The target is a MarR family winged helix-turn-helix transcriptional regulator from Algihabitans.

Target sequence: MVSVPHSTAQLAESDIAFEALTGRDGIGAKLRDAHRAYNRLLQARLTEEGVTLGMWYFLCALWQEDGISQRELSRRVGTMEPTTVSALAHMERRGLVQRERDPMDQRRRVVRLTRQGKMLRGRLQPLQAQLEEPARLGLSDNEAAQFLHLLDRVTDGLEEGAATEAE

Starting binder: LKEAYYAFFGATPEDLEDDRVRRHVESFEAFAARGLEAFARSHGRPPASPRERADFLQDVAMLFMRLH

In silico complex, binder last:
């Protein structure tokens, strides 16, 4: 029986990821700092409704499609299943979600928003658009569009570099 | 470190009665401890204020949810 769920390679990748979080210069640091500032504002608004940032990602996925399995939810959020299981336990205790048996297959459970979880959509779903309005960021509409385009180019360039090093 | 987990994931100490949650918290604590060591190595010091520490641990939690 394996008592440690992670391979040595996965632990080494975690150490590399920590180095990215601690870098202080360049495009990578700017992206991290901007993302941190964005999340600070988002968390402040979520806290007014008793929602944490960790819950936010699962709520967004369920607002798009309710009644999906835990495995599918993990895939859509981009998290590992142990994290999804723990997050759903917290959200269920908070009365935001519940698991229901599939009437067509009693072995299968789906995750559904409760009435309270659905009601949060109206208050919280607009937050991203509000936080990202160009004028709020000190940007013209043209500057915001150009910025998004440049971010795509940076992403493409980093992905191309990774493919080249994998040669 | 439990407090950073609770703040990010919305848990309470009572949730630790569930073995799955307890194991997840313990995994997070081990991960976060390594993150703080990496911070100290990079900056030559631990986080200097409660705010800097909380900001960093939120970043760590976001990374943790992608890897664990």
């Amino acid at each position: 029986m394996v008592s440690v769920p992670h391979s040595t390679a996965q632990l080494a990748e975690s150490d590399i990821a920590f180095e990215a979080l601690t870098g202080r210069d360049g495009i990578g640091a700017k992206l991290r700092d901007a993302h941190r500032a964005y999340n600070r504002l988002l968390q402040a608004r979520l806290t007014e409704e008793g929602v944490t940032l960790g819950m936010w990602y699962f709520l967004c996925a369920l607002w798009q499609e309710d009644g999906i399995s835990q495995r599918e939810l993990s895939r859509r959020v981009g998290t590992m299943e142990p994290t999804t299981v723990s997050a759903l336990a917290h959200m269920e205790r908070r009365g935001l979600v519940q698991r229901e048996r599939d009437p067509m297959d009693q072995r299968r459970r789906v995750v559904r928003l409760t009435r309270q979880g659905k009601m949060l959509r109206g208050r919280l779903q607009p937050l991203q658009a509000q936080l990202e309005e160009p004028a709020r960021l000190g940007l013209s509409d043209n500057e915001a569009a150009q910025f998004l385009h440049l971010l795509d180019r940076v992403t493409d360039g980093l992905e191309e570099g990774a493919a080249t090093e994998a040669e | 470190l439990k407090e950073a987990y609770y703040a990010f994931f919305g848990a309470t100490p009572e949730d630790l009665e569930d073995d799955r949650v307890r194991r997840h918290v313990e995994s997070f604590e081990a991960f976060a401890a390594r993150g703080l060591e990496a911070f100290a190595r990079s900056h030559g010091r631990p986080p200097a204020s409660p705010r800097e520490r909380a900001d960093f641990l939120q970043d760590v939690a976001m990374l943790f949810m992608r890897l664990h």

All structures and binding effects here are a prediction model's informed guesses, not measurements.

## Mutant 1

Problem: Suppose the binder gets glycine in place of His24, tyrosine in place of Phe31, methionine in place of Phe56 and tyrosine in place of Arg66. What happens to predicted binding?

Solution: It probably weakens. In the parent sequence, His24 hydrogen-bonds to target Thr83 and Ser86, which glycine has no side chain to do. The mutant has no reliable modelled placement, so the cause is uncertain.

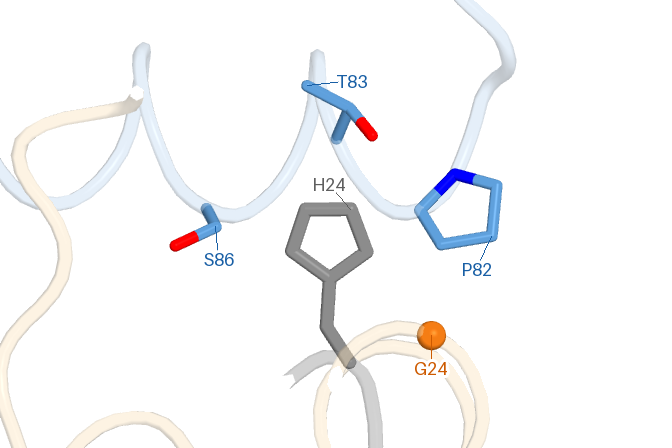
Glycine (orange) in place of His24 (gray), near target Pro82, Thr83 and Ser86 (blue). Each close-up shows one of several predicted models, with close polar atoms joined by dashes; some don't hold up in repeat predictions, and the text doesn't count them.

## Mutant 2

Problem: Is a binder with proline in place of Arg51, leucine in place of Met62, glutamate in place of Leu63 and lysine in place of Arg66 an improvement?

Solution: No, it is predicted to be on par. Position 62 shifts from target His35 to Tyr57, 63 loses target Phe18, and 66 loses its hydrogen bonds. Relieving Arg51's repulsion with target Arg40 may compensate.

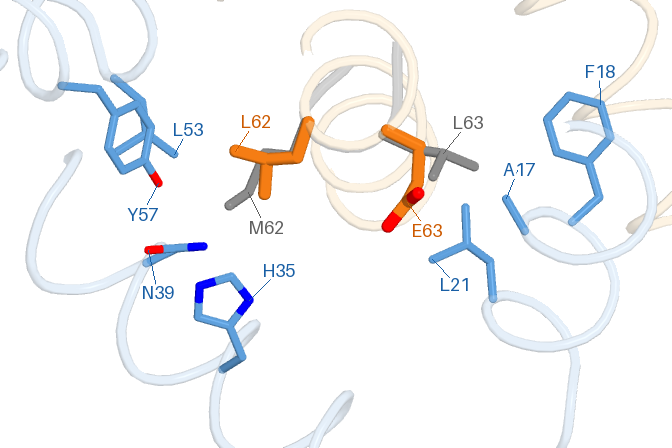
Leucine and glutamate in place of Met62 and Leu63, near target Phe18, His35 and Tyr57.

## Mutant 3

Problem: Verdict on leucine in place of binder Ala38, glutamate in place of Asp59, methionine in place of Leu63 and proline in place of Leu67?

Solution: Likely detrimental. Positions 59 and 63 both lose contact with target Leu21, and proline may disturb the end of the binder's fourth helix.

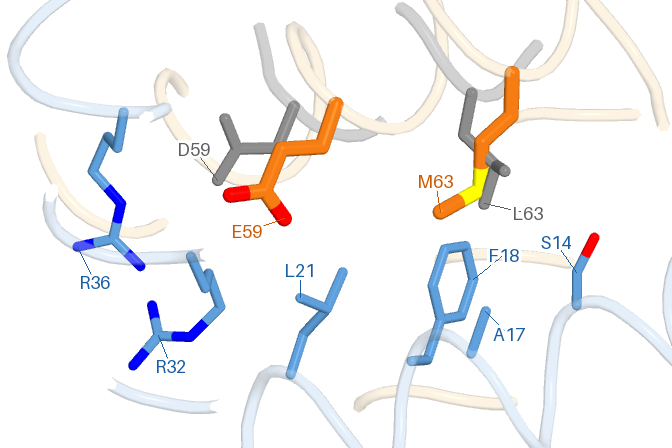
Glutamate and methionine in place of Asp59 and Leu63, near target Leu21 and Arg36.

## Mutant 4

Problem: Would glutamine in place of binder Ala7, threonine in place of Phe9, glutamine in place of Arg20 and leucine in place of Asp59 raise or lower predicted binding?

Solution: Most likely lower it sharply, and no convincing complex emerges. Leucine cannot keep Asp59's salt bridge to target Arg36, and threonine may not cover target Thr83 as Phe9 does.

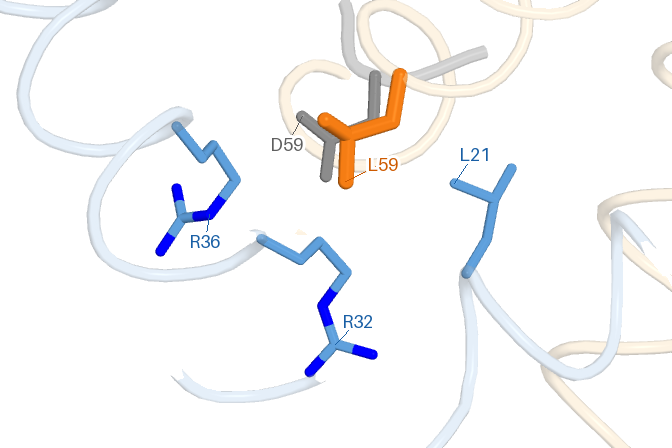
Leucine in place of Asp59, near target Leu21 and Arg36.

## Mutant 5

Problem: With leucine in place of Tyr5, is the binder expected to hold on any differently?

Solution: Yes, its predicted hold is far weaker, with no dependable docking. Tyr5, in the first helix, hydrogen-bonds to target His90. This lone replacement suggests that tyrosine's hydroxyl, its ring or both help anchor the binder.

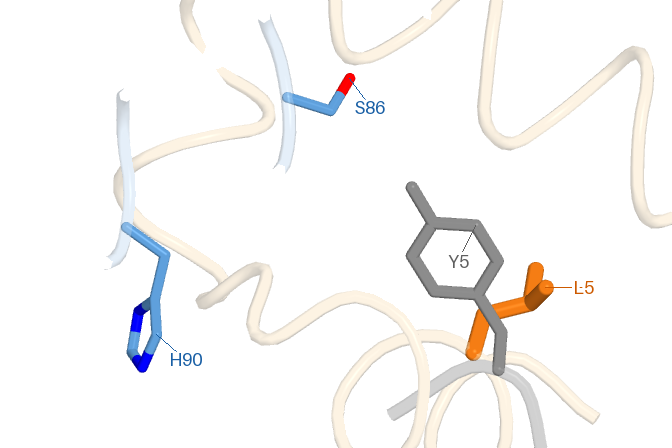
Leucine in place of Tyr5, near target Ser86 and His90.

## Mutant 6

Problem: Is complex formation favored by serine in place of binder Tyr5, glutamine in place of Phe9, asparagine in place of Arg20 and phenylalanine in place of Met62?

Solution: It is strongly disfavored in the prediction, which leaves the arrangement unresolved. Serine has a hydroxyl but is probably too short to reach target His90, though the other replacements may contribute.

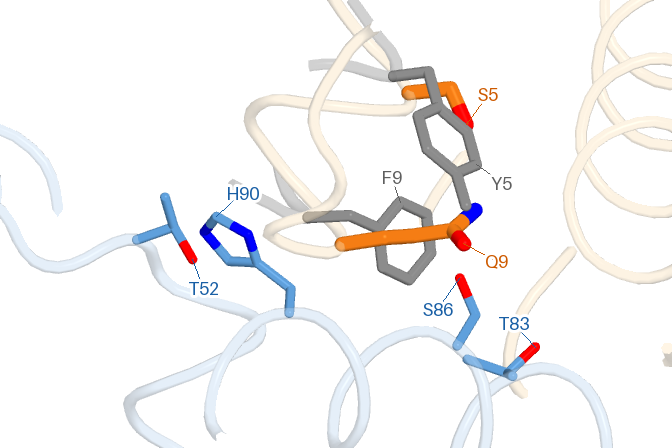
Serine and glutamine in place of Tyr5 and Phe9, near target Thr83 and His90.

## Mutant 7

Problem: Suppose the binder gets histidine in place of Phe9, methionine in place of both Arg34 and Val60, and phenylalanine in place of Leu67. What happens?

Solution: Binding is expected to weaken greatly. Phe9's hydrophobic ring against target Thr83 and Arg34's charge beside target Asp15 both go, but without a trustworthy structure the cause stays open.

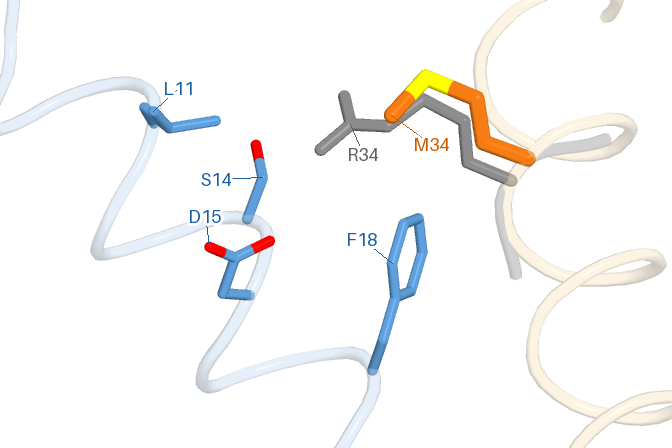
Methionine in place of Arg34, near target Asp15 and Phe18.

## Mutant 8

Problem: Is glutamate in place of binder Arg34 an improvement?

Solution: No, predicted binding is about the same. The salt bridge to target Asp15 and hydrogen bond to target Leu11's backbone disappear, while contact with target Phe18 survives. Those polar links appear dispensable here.

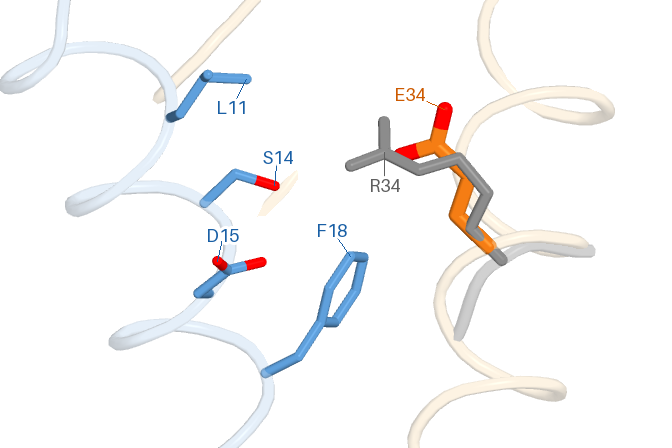
Glutamate in place of Arg34, near target Leu11, Asp15 and Phe18.

## Mutant 9

Problem: Verdict on tryptophan in place of binder Asp15?

Solution: Predicted to be beneficial, so this becomes the parent sequence. Like aspartate, the second-helix tryptophan lies against target His90 and Arg93, and its broad ring plausibly suits their flat groups. Binder Asp18 takes over the salt bridge to Arg93.

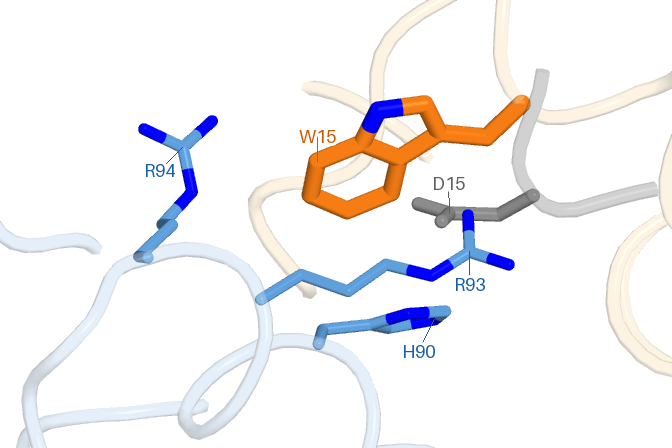
Tryptophan in place of Asp15, near target His90 and Arg93.

## Mutant 10

Problem: Would arginine in place of both binder Glu37 and Gln58, tyrosine in place of His43 and phenylalanine in place of His68 raise or lower predicted binding?

Solution: Raise it, most likely, and all four carry forward. Arg58 reaches target Asn39 and Arg40 as well as Leu53. Tyr43 adds a hydrogen bond to target Gly23's backbone, and Phe68 settles against target His6 and Gln10. Arg37 makes no lasting contact, and no single replacement can claim the gain.

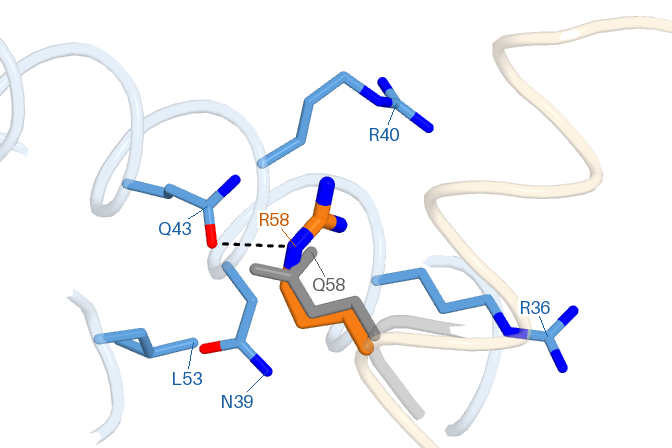
Arginine in place of Gln58, near target Asn39, Arg40 and Leu53.

## Mutant 11

Problem: With arginine in place of both Ala38 and Tyr43, glutamine in place of Arg58 and glutamate in place of Asp59, is the binder expected to hold on differently?

Solution: Yes, its predicted hold loosens. Arg38 gains salt bridges to target Asp15 and Glu19, but Arg43 approaches the target's positive Arg24 and Arg32, and Gln58 keeps only target Leu53. Repulsion and lost packing may outweigh the bridges.

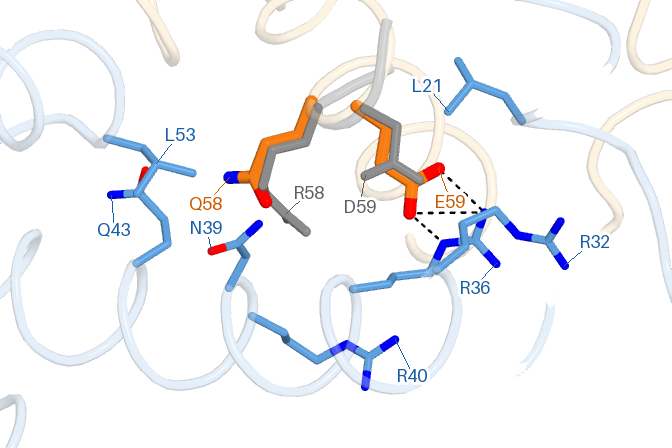
Glutamine and glutamate in place of Arg58 and Asp59, near target Arg36, Arg40 and Leu53.

## Mutant 12

Problem: Is complex formation favored by threonine in place of binder Arg23, methionine in place of Arg34, serine in place of Phe39 and tyrosine in place of Ser42?

Solution: It is predicted to be disfavored. Bulky Tyr42 loses serine's hydrogen bond to target Thr22. Met34 keeps only target Phe18, but a similar loss is tolerated in mutant 8, so the cause may lie elsewhere.

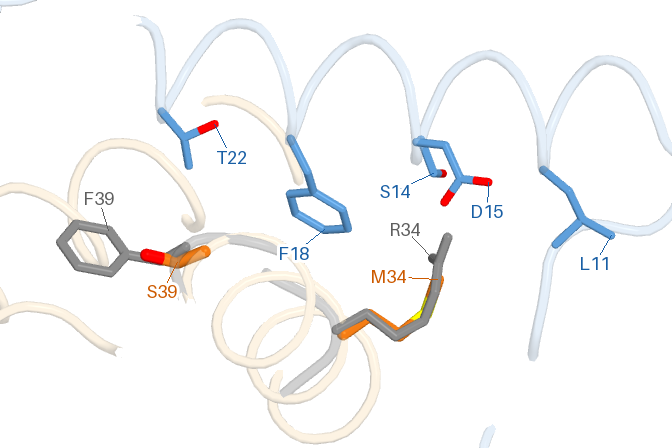
Methionine and serine in place of Arg34 and Phe39, near target Phe18 and Thr22.

## Mutant 13

Problem: Suppose the binder gets leucine in place of Ala7, lysine in place of Arg20, alanine in place of Arg34 and glutamate in place of Arg58. What happens?

Solution: Predicted binding falls steeply. Glu58 might seem a natural partner for target Arg40, yet it forms no salt bridge and retains only target Leu53. Ala34 also gives up arginine's polar contacts.

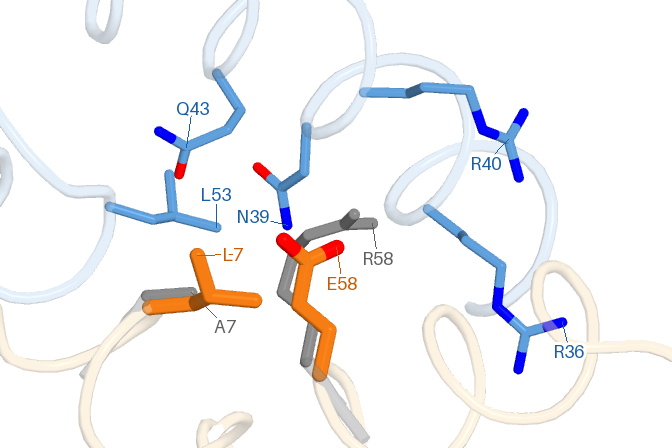
Glutamate and leucine in place of Arg58 and Ala7, with target Arg40 and Leu53.

## Mutant 14

Problem: Is a binder with leucine in place of Ala7, Phe9 and Tyr43, and valine in place of Ala30, an improvement?

Solution: No, it is a large predicted step backward. Leu9 leaves target Thr83, Leu43 only grazes target Thr22, and binder Tyr5 loses its hydrogen bond to target His90. Aromatic rings may fill these sites better.

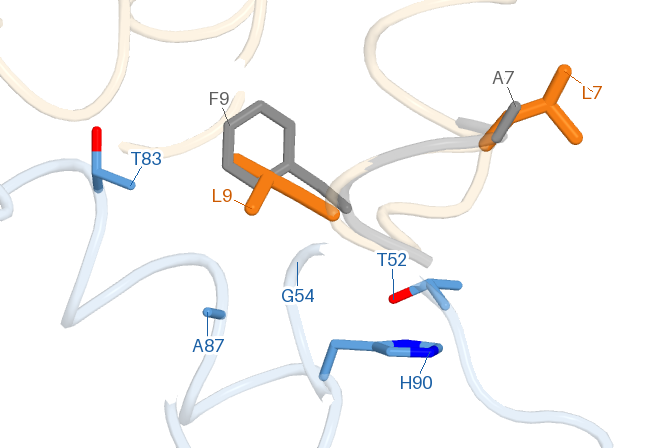
Leucine in place of Phe9 and Ala7, near target Thr52, Thr83 and His90.

## Mutant 15

Problem: Verdict on leucine in place of binder Ala11, Tyr43 and Met62, and methionine in place of Arg58?

Solution: Likely very detrimental. Leu11 presses against target Ser86 and His90, while binder Tyr5 loses its hydrogen bond to that histidine and Trp15 its packing there, suggesting crowding. Positions 43 and 58 also shed contacts.

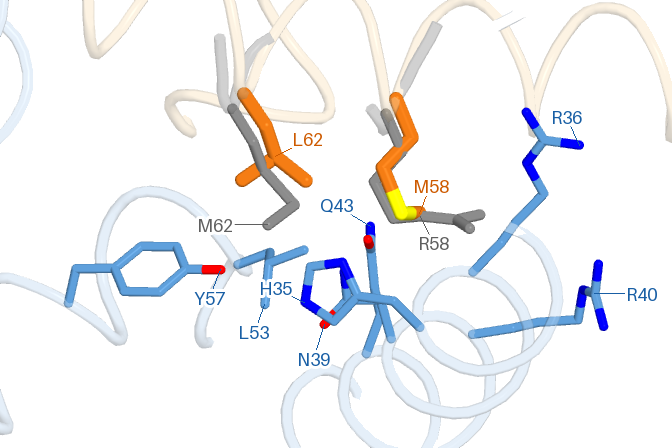
Methionine and leucine in place of Arg58 and Met62, near target Asn39, Leu53 and Tyr57.

## Mutant 16

Problem: Would serine in place of binder Thr12, aspartate in place of Trp15, glutamine in place of His24 and tryptophan in place of Met62 raise or lower predicted binding?

Solution: Raise it, most likely, and all four are kept. Trp62 spans target His35 and Tyr57, whereas methionine rests on Asn39. Gln24 preserves the hydrogen bond to target Thr83 and adds contact with Pro82. Binder Asp15 regains its salt bridge to target Arg93 and hydrogen-bonds to His90, although this joint gain cannot show that aspartate beats tryptophan.

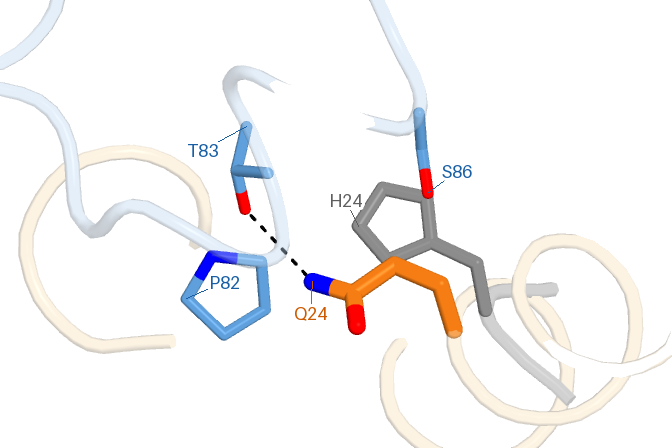
Glutamine in place of His24, near target Pro82, Thr83 and Ser86.

## The resulting design

Mutant 16 is the best overall, predicted to bind far better than the starting binder.

Final sequence: LKEAYYAFFGASPEDLEDDRVRRQVESFEAFAARGLRAFARSYGRPPASPRERADFLRDVAWLFMRLF

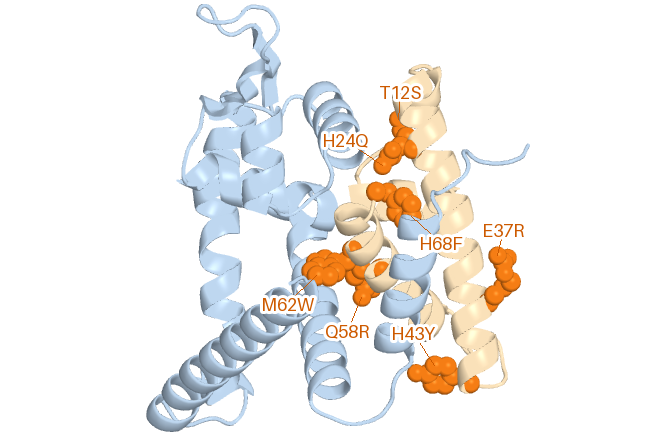
The final complex, with the target pale blue, the binder pale orange and side chains that differ from the start as orange spheres.

Around target Thr83 and His90, the predictions favor binder Tyr5 most clearly. Combined replacements also point to aromatic Phe9, small Ala11 and a hydrogen-bonding side chain at 24. Position 15 can meet target Arg93 with either aspartate or tryptophan.

Elsewhere, again from combined replacements, they favor small, polar Ser42 and aromatic Tyr43 beside target Thr22, long Arg58 over target Leu53, acidic Asp59 facing target Arg36, and aromatic rings at 62 and 68. They argue against leucine at binder position 5 and, more tentatively, against replacing Phe9, enlarging Ala11, shortening Arg58 or putting positive charge at 43.